Q: A proline sits in a short loop, between a pair of lysines and an aspartate, on the GNAT family acetyltransferase YjcF from Alkalibacterium. I have an antibody Fv designed against that site.

The target sequence is: MKFRMTTDLDSSIYKDALDIRRAVFINEQHVEESLEIDELENQTVHLVGYLNETPCCTARLYKKPDHSLKIQRVAVLKEYRDKKLGKDLLAKIESLAEVHWQSSLMVLDSQDHAIPFYKSCGFEVSGDGFLDAGIPHHFMYKKITEQ

The starting design is: VH: EVQLQQSGPELVQPGASVKISCKTSGYTFTQYFVHWVKQSHGKSLEWIGGIFPLISLTSYKQSFKDKATLTVDKSSSTAYMELNSLTSEDSAVYYCATGGFLYWGQGTLVTVSA VL: DILLTQSPAILSVSPGERVSFSCRASQSISTDLHWFQQRINGSPRLLIEYATKLQSGIPSRFSGSGSGTDFTLTINSVESEDIADYYCQQSYRQPLTFGSGTKLEIK

The predicted pose of the binder on its target:
């Protein structure tokens, strides 16, 4: 799988990211567009994974000013699930954080049903559960250790 | 309301150590780095390092690795910086900051007398 | 380490004038550049995140531009409360670094 990333909202990479996010979050999960597409779009890095030039998965990476990496908007198109592309996506994100940005920590807010997936990627759960848009979530983190 | 309250001014002798506190409130202390910044008189701001309180994960600027030690007390939502082997070059105002540098303490003046 | 060079060191202008602050990075930092104001005896105050994003509660006369290595903070019409030192800071790569600062004076 080849990965491309951008901060440019006029790029085809961003269009591909949005197409995946609309399909997964808005159409499939019924998230309101005003909640899905927010004011952080131009402050974040948009990562898209491609199989044979076809966009199939995405994540939005918020490089926080404190230099931790917040992972958001992780999505794999329905027809590409069961190919372990989510794990490949998270492995790429960790590589970018370690090698490209020299970050020491990745964080995310996981929907409770996705906690087993993120645990399989080496994330740990912390703190009490909370609601975001009526959906149960937990904070999760992964320390990035050098090799 | 997010608040960072630092300990008061320190007047110390060369060779001594000082421990500055930064008591926080109004946000989830364990989920944000606390950063420390030095400002010498008439000089710019210099990043010392940061600590992620949940797991006490520290990162330091190389020039401060042997000078500063960052710790936290999660039960009191307080971050600490200890400066050791003080010299006149350590005389400065020291700030704590969190929320991606959105929230800052009021600063702690450290004066190392000759 | 990524060096941030601010110029000029001092800006002296009249009330109502437009002023621009320059920050140049020693290597590309994308848009990971932030601007701070520090009034005398005060703590730094975040003005702009990610080169262009005005922080909540900051007057609209402040704006930021640039990417890569060259960045600008602009005050469209300077007011007396804007007397302060102004710093840029990068978060692209550790160690986090600040520029040397530009002092704004009002004639």

How do they meet?

A: The proline, P65, lies against VL H34, VL Y50 and VL S91, while VH covers D66 and a hydrophobic patch of L105, F139 and Y141. These structures are computed, and every effect on binding comes from calculation rather than experiment. Numbering is sequential along each chain, and residues without a VH or VL label belong to the target. Each mutant is built on and compared with the best design so far, the template.

Q: What do VH Q31H and VL Y50F do?

A: Together they are expected to enhance affinity, and this mutant becomes the template. VH H31 keeps the glutamine's contact with F139 and adds a hydrogen bond to S126. VL F50 still rests against Q43, Y62 and P65 but, lacking a hydroxyl, loses the hydrogen bond to the K63 backbone. The histidine's gain may outweigh that loss.

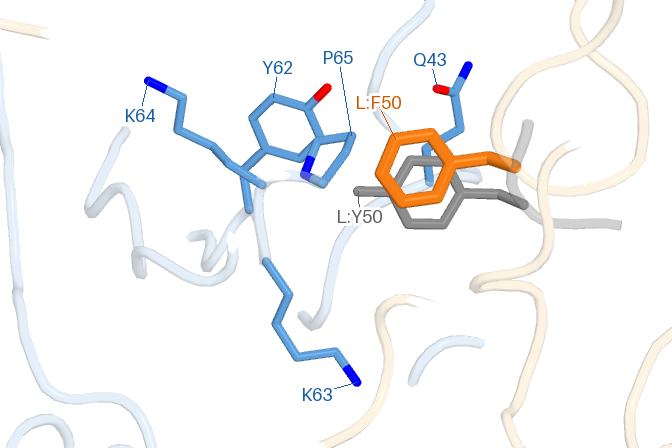
VL Y50F beside Q43, Y62, K63 and P65, with the old side chain gray, the new one orange and target residues blue. Dashes in these pictures mark polar contacts in a single prediction; the discussion ignores those that don't recur across predictions.

Q: How about VL D32E with VL S91D?

A: Predicted affinity falls sharply. In the template, VL D32 forms a salt bridge with K63 and VL S91 touches P65. The mutant cannot be placed reliably, so it is only a guess that a carboxylate is poorly tolerated against the nonpolar proline ring.

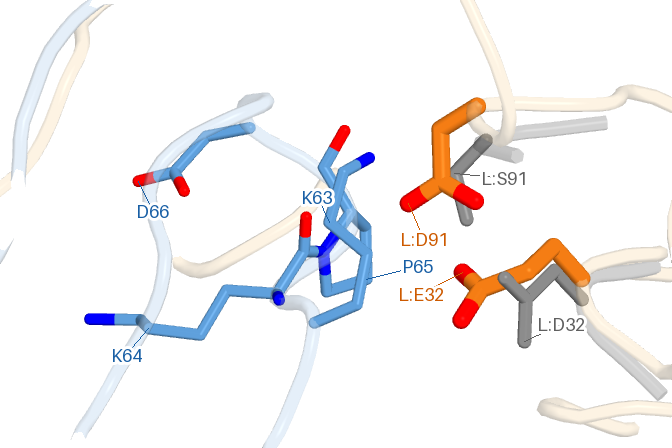
VL S91D and VL D32E with K63, K64, P65 and D66.

Q: And VH L57T with VL Q94Y?

A: This pair is predicted to weaken binding greatly. VH L57 had been lying against S104, L105 and K143, and VL Q94 hydrogen bonding to H67. A shorter threonine and a bulkier tyrosine could disturb both spots, but no dependable structure emerges to show it.

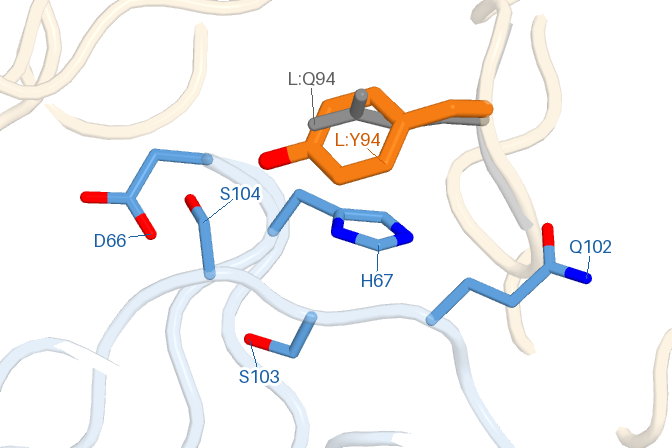
VL Q94Y, overlaid on the template's pose, near D66, H67 and Q102.

Q: What happens with VH H31L and VL K53I?

A: They are expected to reduce affinity substantially. Leucine cannot make the hydrogen bond from VH H31 to S126, and isoleucine replaces a charged neighbor of the polar Q43 with a greasy one. How the mutant would sit is uncertain, so neither explanation is firm.

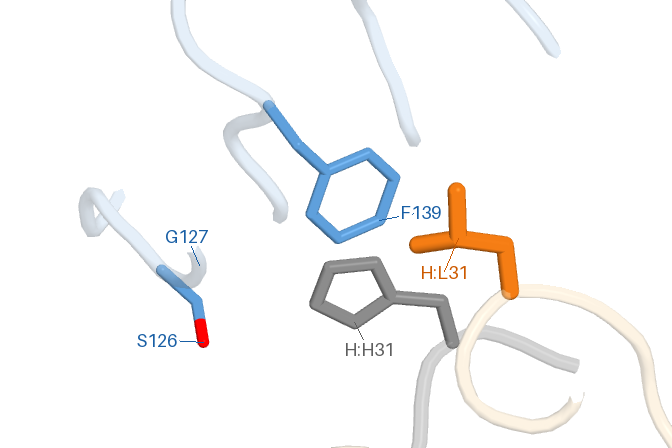
VH H31L with S126, G127 and F139.

Q: Suppose we combine VL H34V and VL S91W.

A: Predicted affinity falls. VL W91 keeps contact with P65, and both its backbone and that of VL Y92 gain hydrogen bonds to K63. However, VL V34 and VL F50 no longer hold P65, suggesting that the new bonds do not repay a looser fit around the proline.

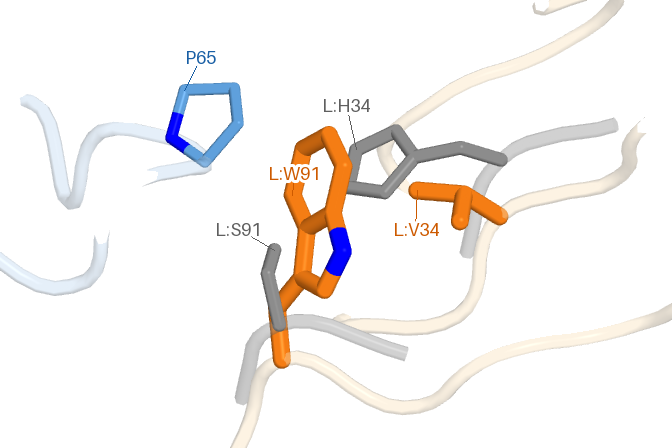
VL S91W and VL H34V around P65.

Q: What of VH G100Y plus VL R93F?

A: That mutant is predicted to diminish binding. The tyrosine covers K64, P65 and D66, a stretch the glycine hardly reached. But VL F93 gives up the arginine's hydrogen bond to the backbone of target H100 and only grazes Q102, while VL F50 trades Q43 and Y62 for K64. Those losses may dominate.

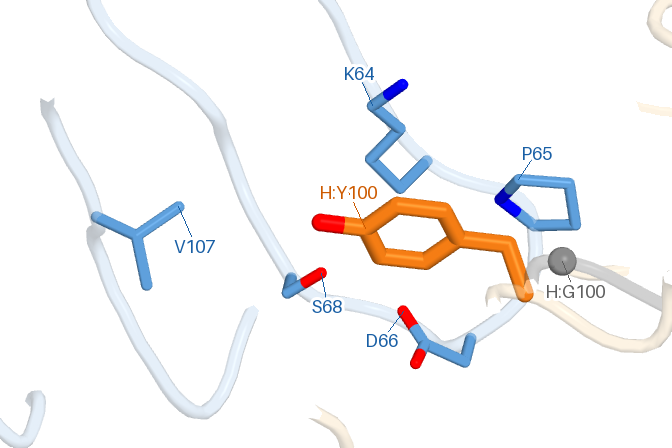
VH G100Y alongside K64, P65 and D66.

Q: How do VH F33K and VL S91R fare?

A: Predicted affinity falls steeply. VH F33 had rested on D66, S68 and L105, and VL S91 on P65. There is no trustworthy model of the new complex, though extra positive charge near L105 and a lysine-rich stretch is plausibly costly.

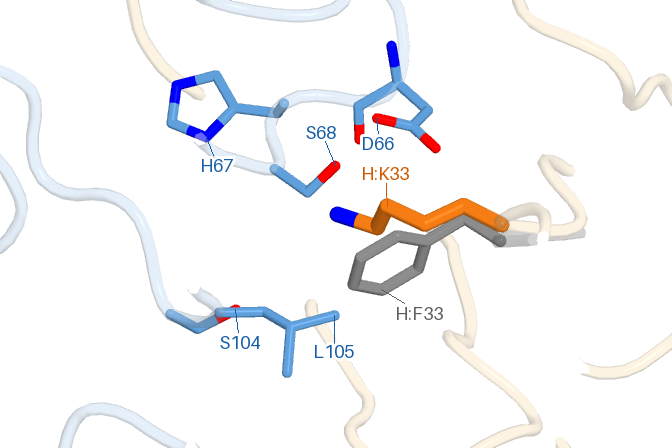
VH F33K, superimposed on the template's pose, with D66, S68 and L105.

Q: What if VH L57T is paired with VH F101I?

A: The combination is expected to reduce affinity. VH I101 meets P65 more fully than the phenylalanine did, but VH T57 retains only K143, letting go of S104 and L105. Leucine's longer nonpolar reach probably matters here.

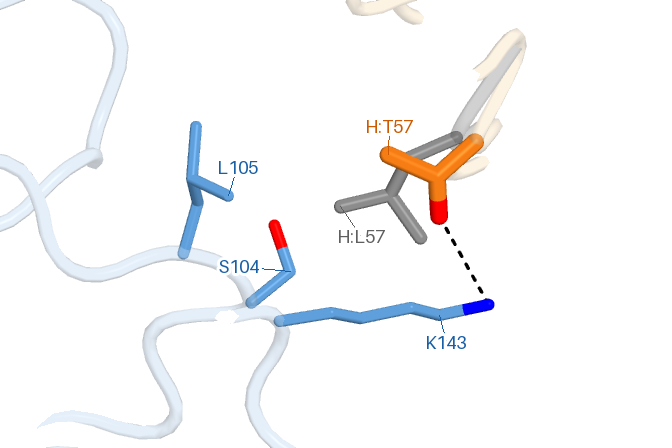
VH L57T with S104, L105 and K143.

Q: Consider VH Y32E, VL D32Y and VL F50Y.

A: These are predicted to strengthen binding, and all three enter the template. VH E32 forms a salt bridge with K64, which the tyrosine only brushed, although it also sits near the like-charged D66. VL Y32 replaces the salt bridge to K63 with packing, as an aromatic ring can do along a lysine's aliphatic stem. VL Y50 recovers its hydrogen bond to the K63 backbone, and the VL S91 backbone bonds to K63 too. No single substitution can take the credit.

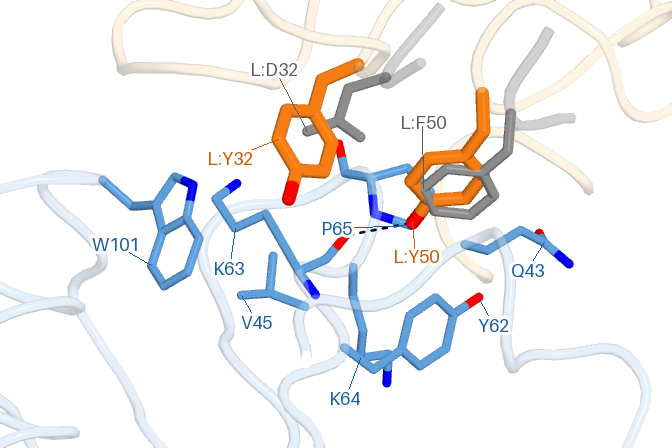
VL F50Y and VL D32Y among Q43, Y62, K63, P65 and W101.

Q: What about VH H35L and VH I55L?

A: Predicted affinity rises, so both are carried forward. The leucines touch the same partners as their predecessors, D66 and Y141 respectively. VH H31 gains packing against S126, while VH L57 loses S104, VL H34 loses P65 and VL L96 loses H67. These contacts do not readily explain the improvement.

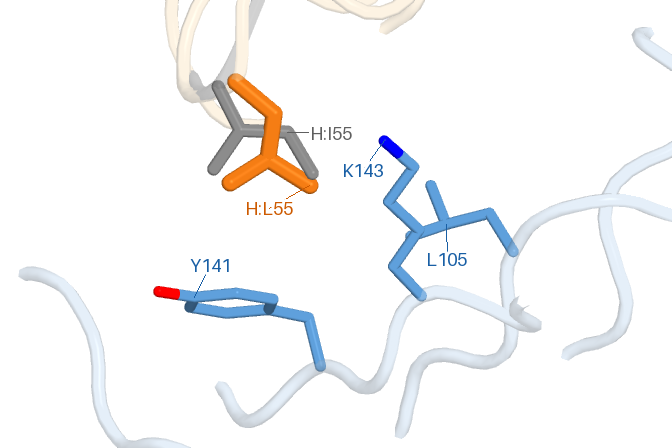
VH I55L near L105, Y141 and K143.

Q: And VH L54G, VH G100K and VL Y92N together?

A: They are predicted to diminish binding severely. Glycine removes the side chain that lay against S126 and Y141, and VL R93 loses its hydrogen bond to target H100. VH K100 now reaches P65 and the VL N92 backbone bonds to K63, where the old residues made only glancing contact, but apparently this is too little compensation.

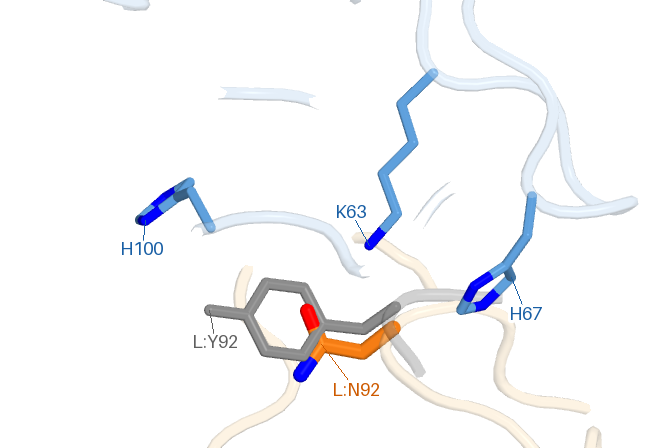
VL Y92N with target K63, H67 and H100.

Q: Where do VL E49F, VL K53S and VL S91E lead?

A: They are expected to reduce affinity. VL E91 gains a salt bridge to K63, but VL S53, despite hydrogen bonding to Q43, forfeits the lysine's salt bridge to E39. Framework residue VL F49 stays peripheral, like the glutamate before it. The lost ion pair, or the cost of shedding water from a charge beside P65, may be responsible.

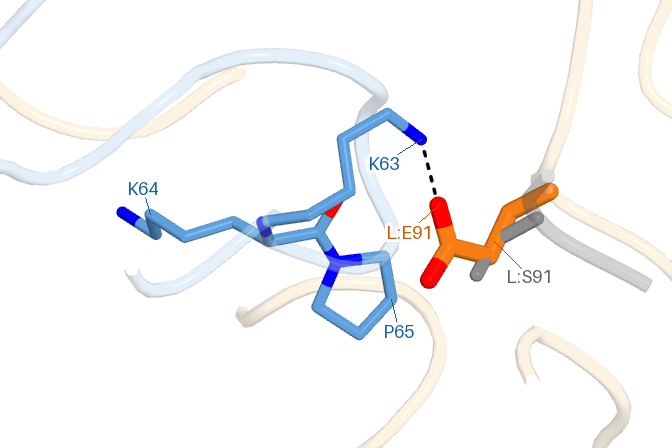
VL S91E next to K63, K64 and P65.

Q: What is the effect of VH F33N with VL E49V?

A: The pair is predicted to weaken binding. Asparagine hydrogen bonds to D66 but loses the ring's packing against D66 and L105, and VH H31 parts from S126. New contacts, including VL V49 against Q43, seem not to make up the difference.

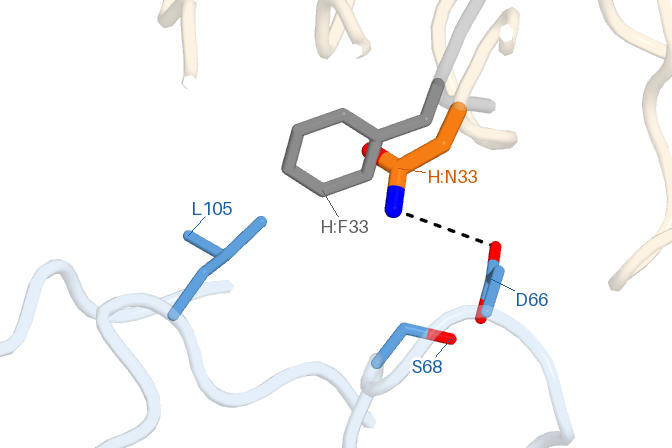
VH F33N with D66, S68 and L105.

Q: And VH F33L with VH L54F?

A: Predicted affinity falls a long way. Both positions stay hydrophobic, yet the modelled complex is too uncertain to say what becomes of their contacts with D66, L105, S126 and Y141. Shape may count as much as hydrophobicity on this surface.

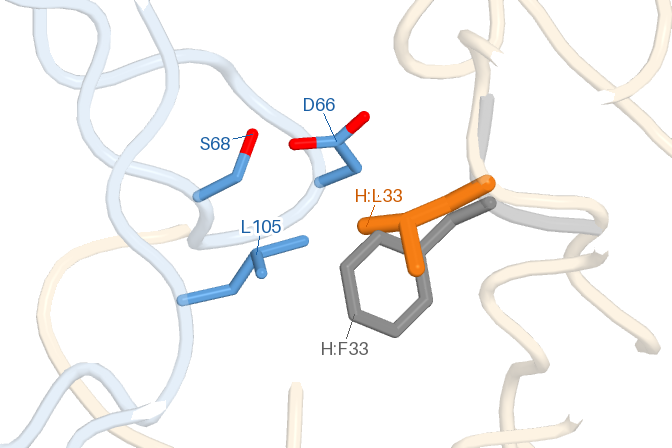
VH F33L beside D66, S68 and L105.

Q: How does a mutant with VH L54P, VL Y50L and VL S91L compare?

A: It is predicted to weaken binding markedly. VH P54 keeps Y141 but not S126, and VL L50 loses both P65 and the hydrogen bond to the K63 backbone. VH L35 also comes away from D66. VL L91 preserves the serine's contacts, so the other two substitutions look the likelier causes.

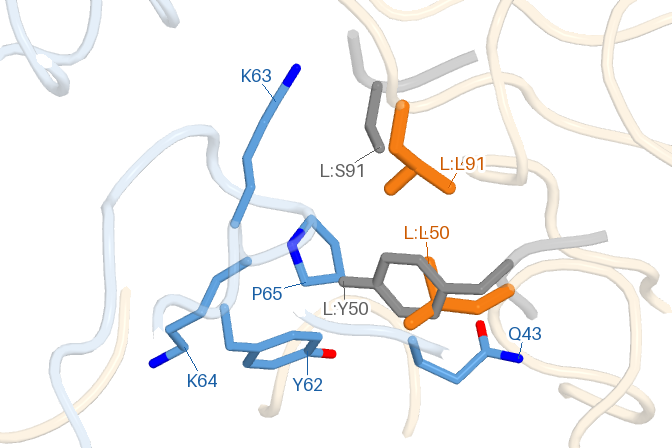
VL Y50L and VL S91L with Q43, Y62, K63 and P65.

Q: What do VH L54A, VL Y92A and VL Q94H give?

A: Predicted affinity falls. VH A54 still touches Y141 but falls short of S126, while VL A92 only skims the target, much as the tyrosine did. VL H94 stays against H67 and adds a backbone hydrogen bond to it, perhaps too little to offset the trimmed side chains.

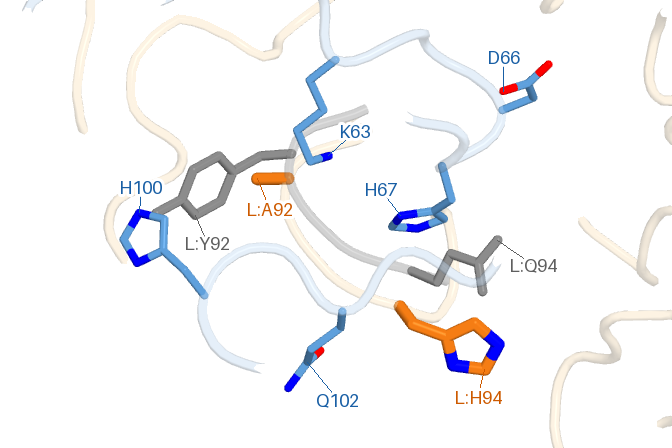
VL Y92A and VL Q94H near target K63, H67, H100 and Q102.

Q: Which design comes out best overall?

A: The one carrying VH Q31H, VH Y32E, VH H35L, VH I55L and VL D32Y, with VL Y50 restored. This set is predicted to boost binding greatly over the start, and its interface is modelled with confidence.

Its sequence is: VH: EVQLQQSGPELVQPGASVKISCKTSGYTFTHEFVLWVKQSHGKSLEWIGGIFPLLSLTSYKQSFKDKATLTVDKSSSTAYMELNSLTSEDSAVYYCATGGFLYWGQGTLVTVSA VL: DILLTQSPAILSVSPGERVSFSCRASQSISTYLHWFQQRINGSPRLLIEYATKLQSGIPSRFSGSGSGTDFTLTINSVESEDIADYYCQQSYRQPLTFGSGTKLEIK

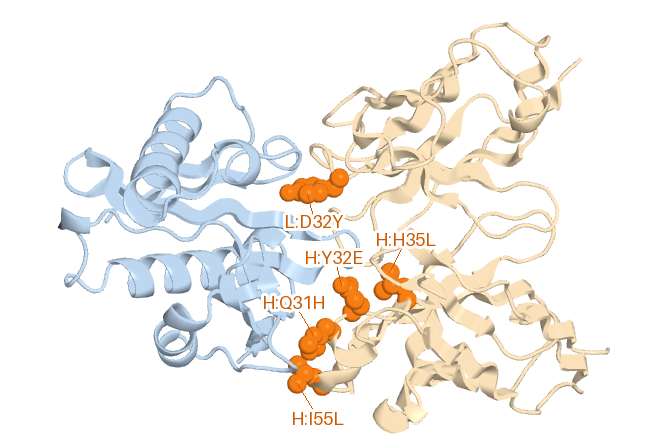
The whole final complex, with the target pale blue, the binder pale orange and side chains that differ from the start as orange spheres.

Q: So what does this target want from a binder?

A: Around the proline loop, the predictions favor tyrosines and well-placed charges: VL Y50 against P65 and bonded to the K63 backbone, VL Y32 along K63, and an acidic VH E32 opposite K64. At the edges, they favor VL K53 paired with E39 and VL R93 reaching the backbone of target H100.

On the VH side, they favor aromatic VH F33 and VH F52 over L105, a hydrogen-bonding VH H31 at S126, and leucines elsewhere: VH L35 at D66, VH L54 and VH L55 at Y141, and VH L57 at K143.

They disfavor mutants that replace VH F33 or VH L54, shorten VH L57, enlarge VH G100, or put bulk or charge in place of the small VL S91, even when new contacts appear. Because the substitutions always come in groups, each single-position preference remains an inference.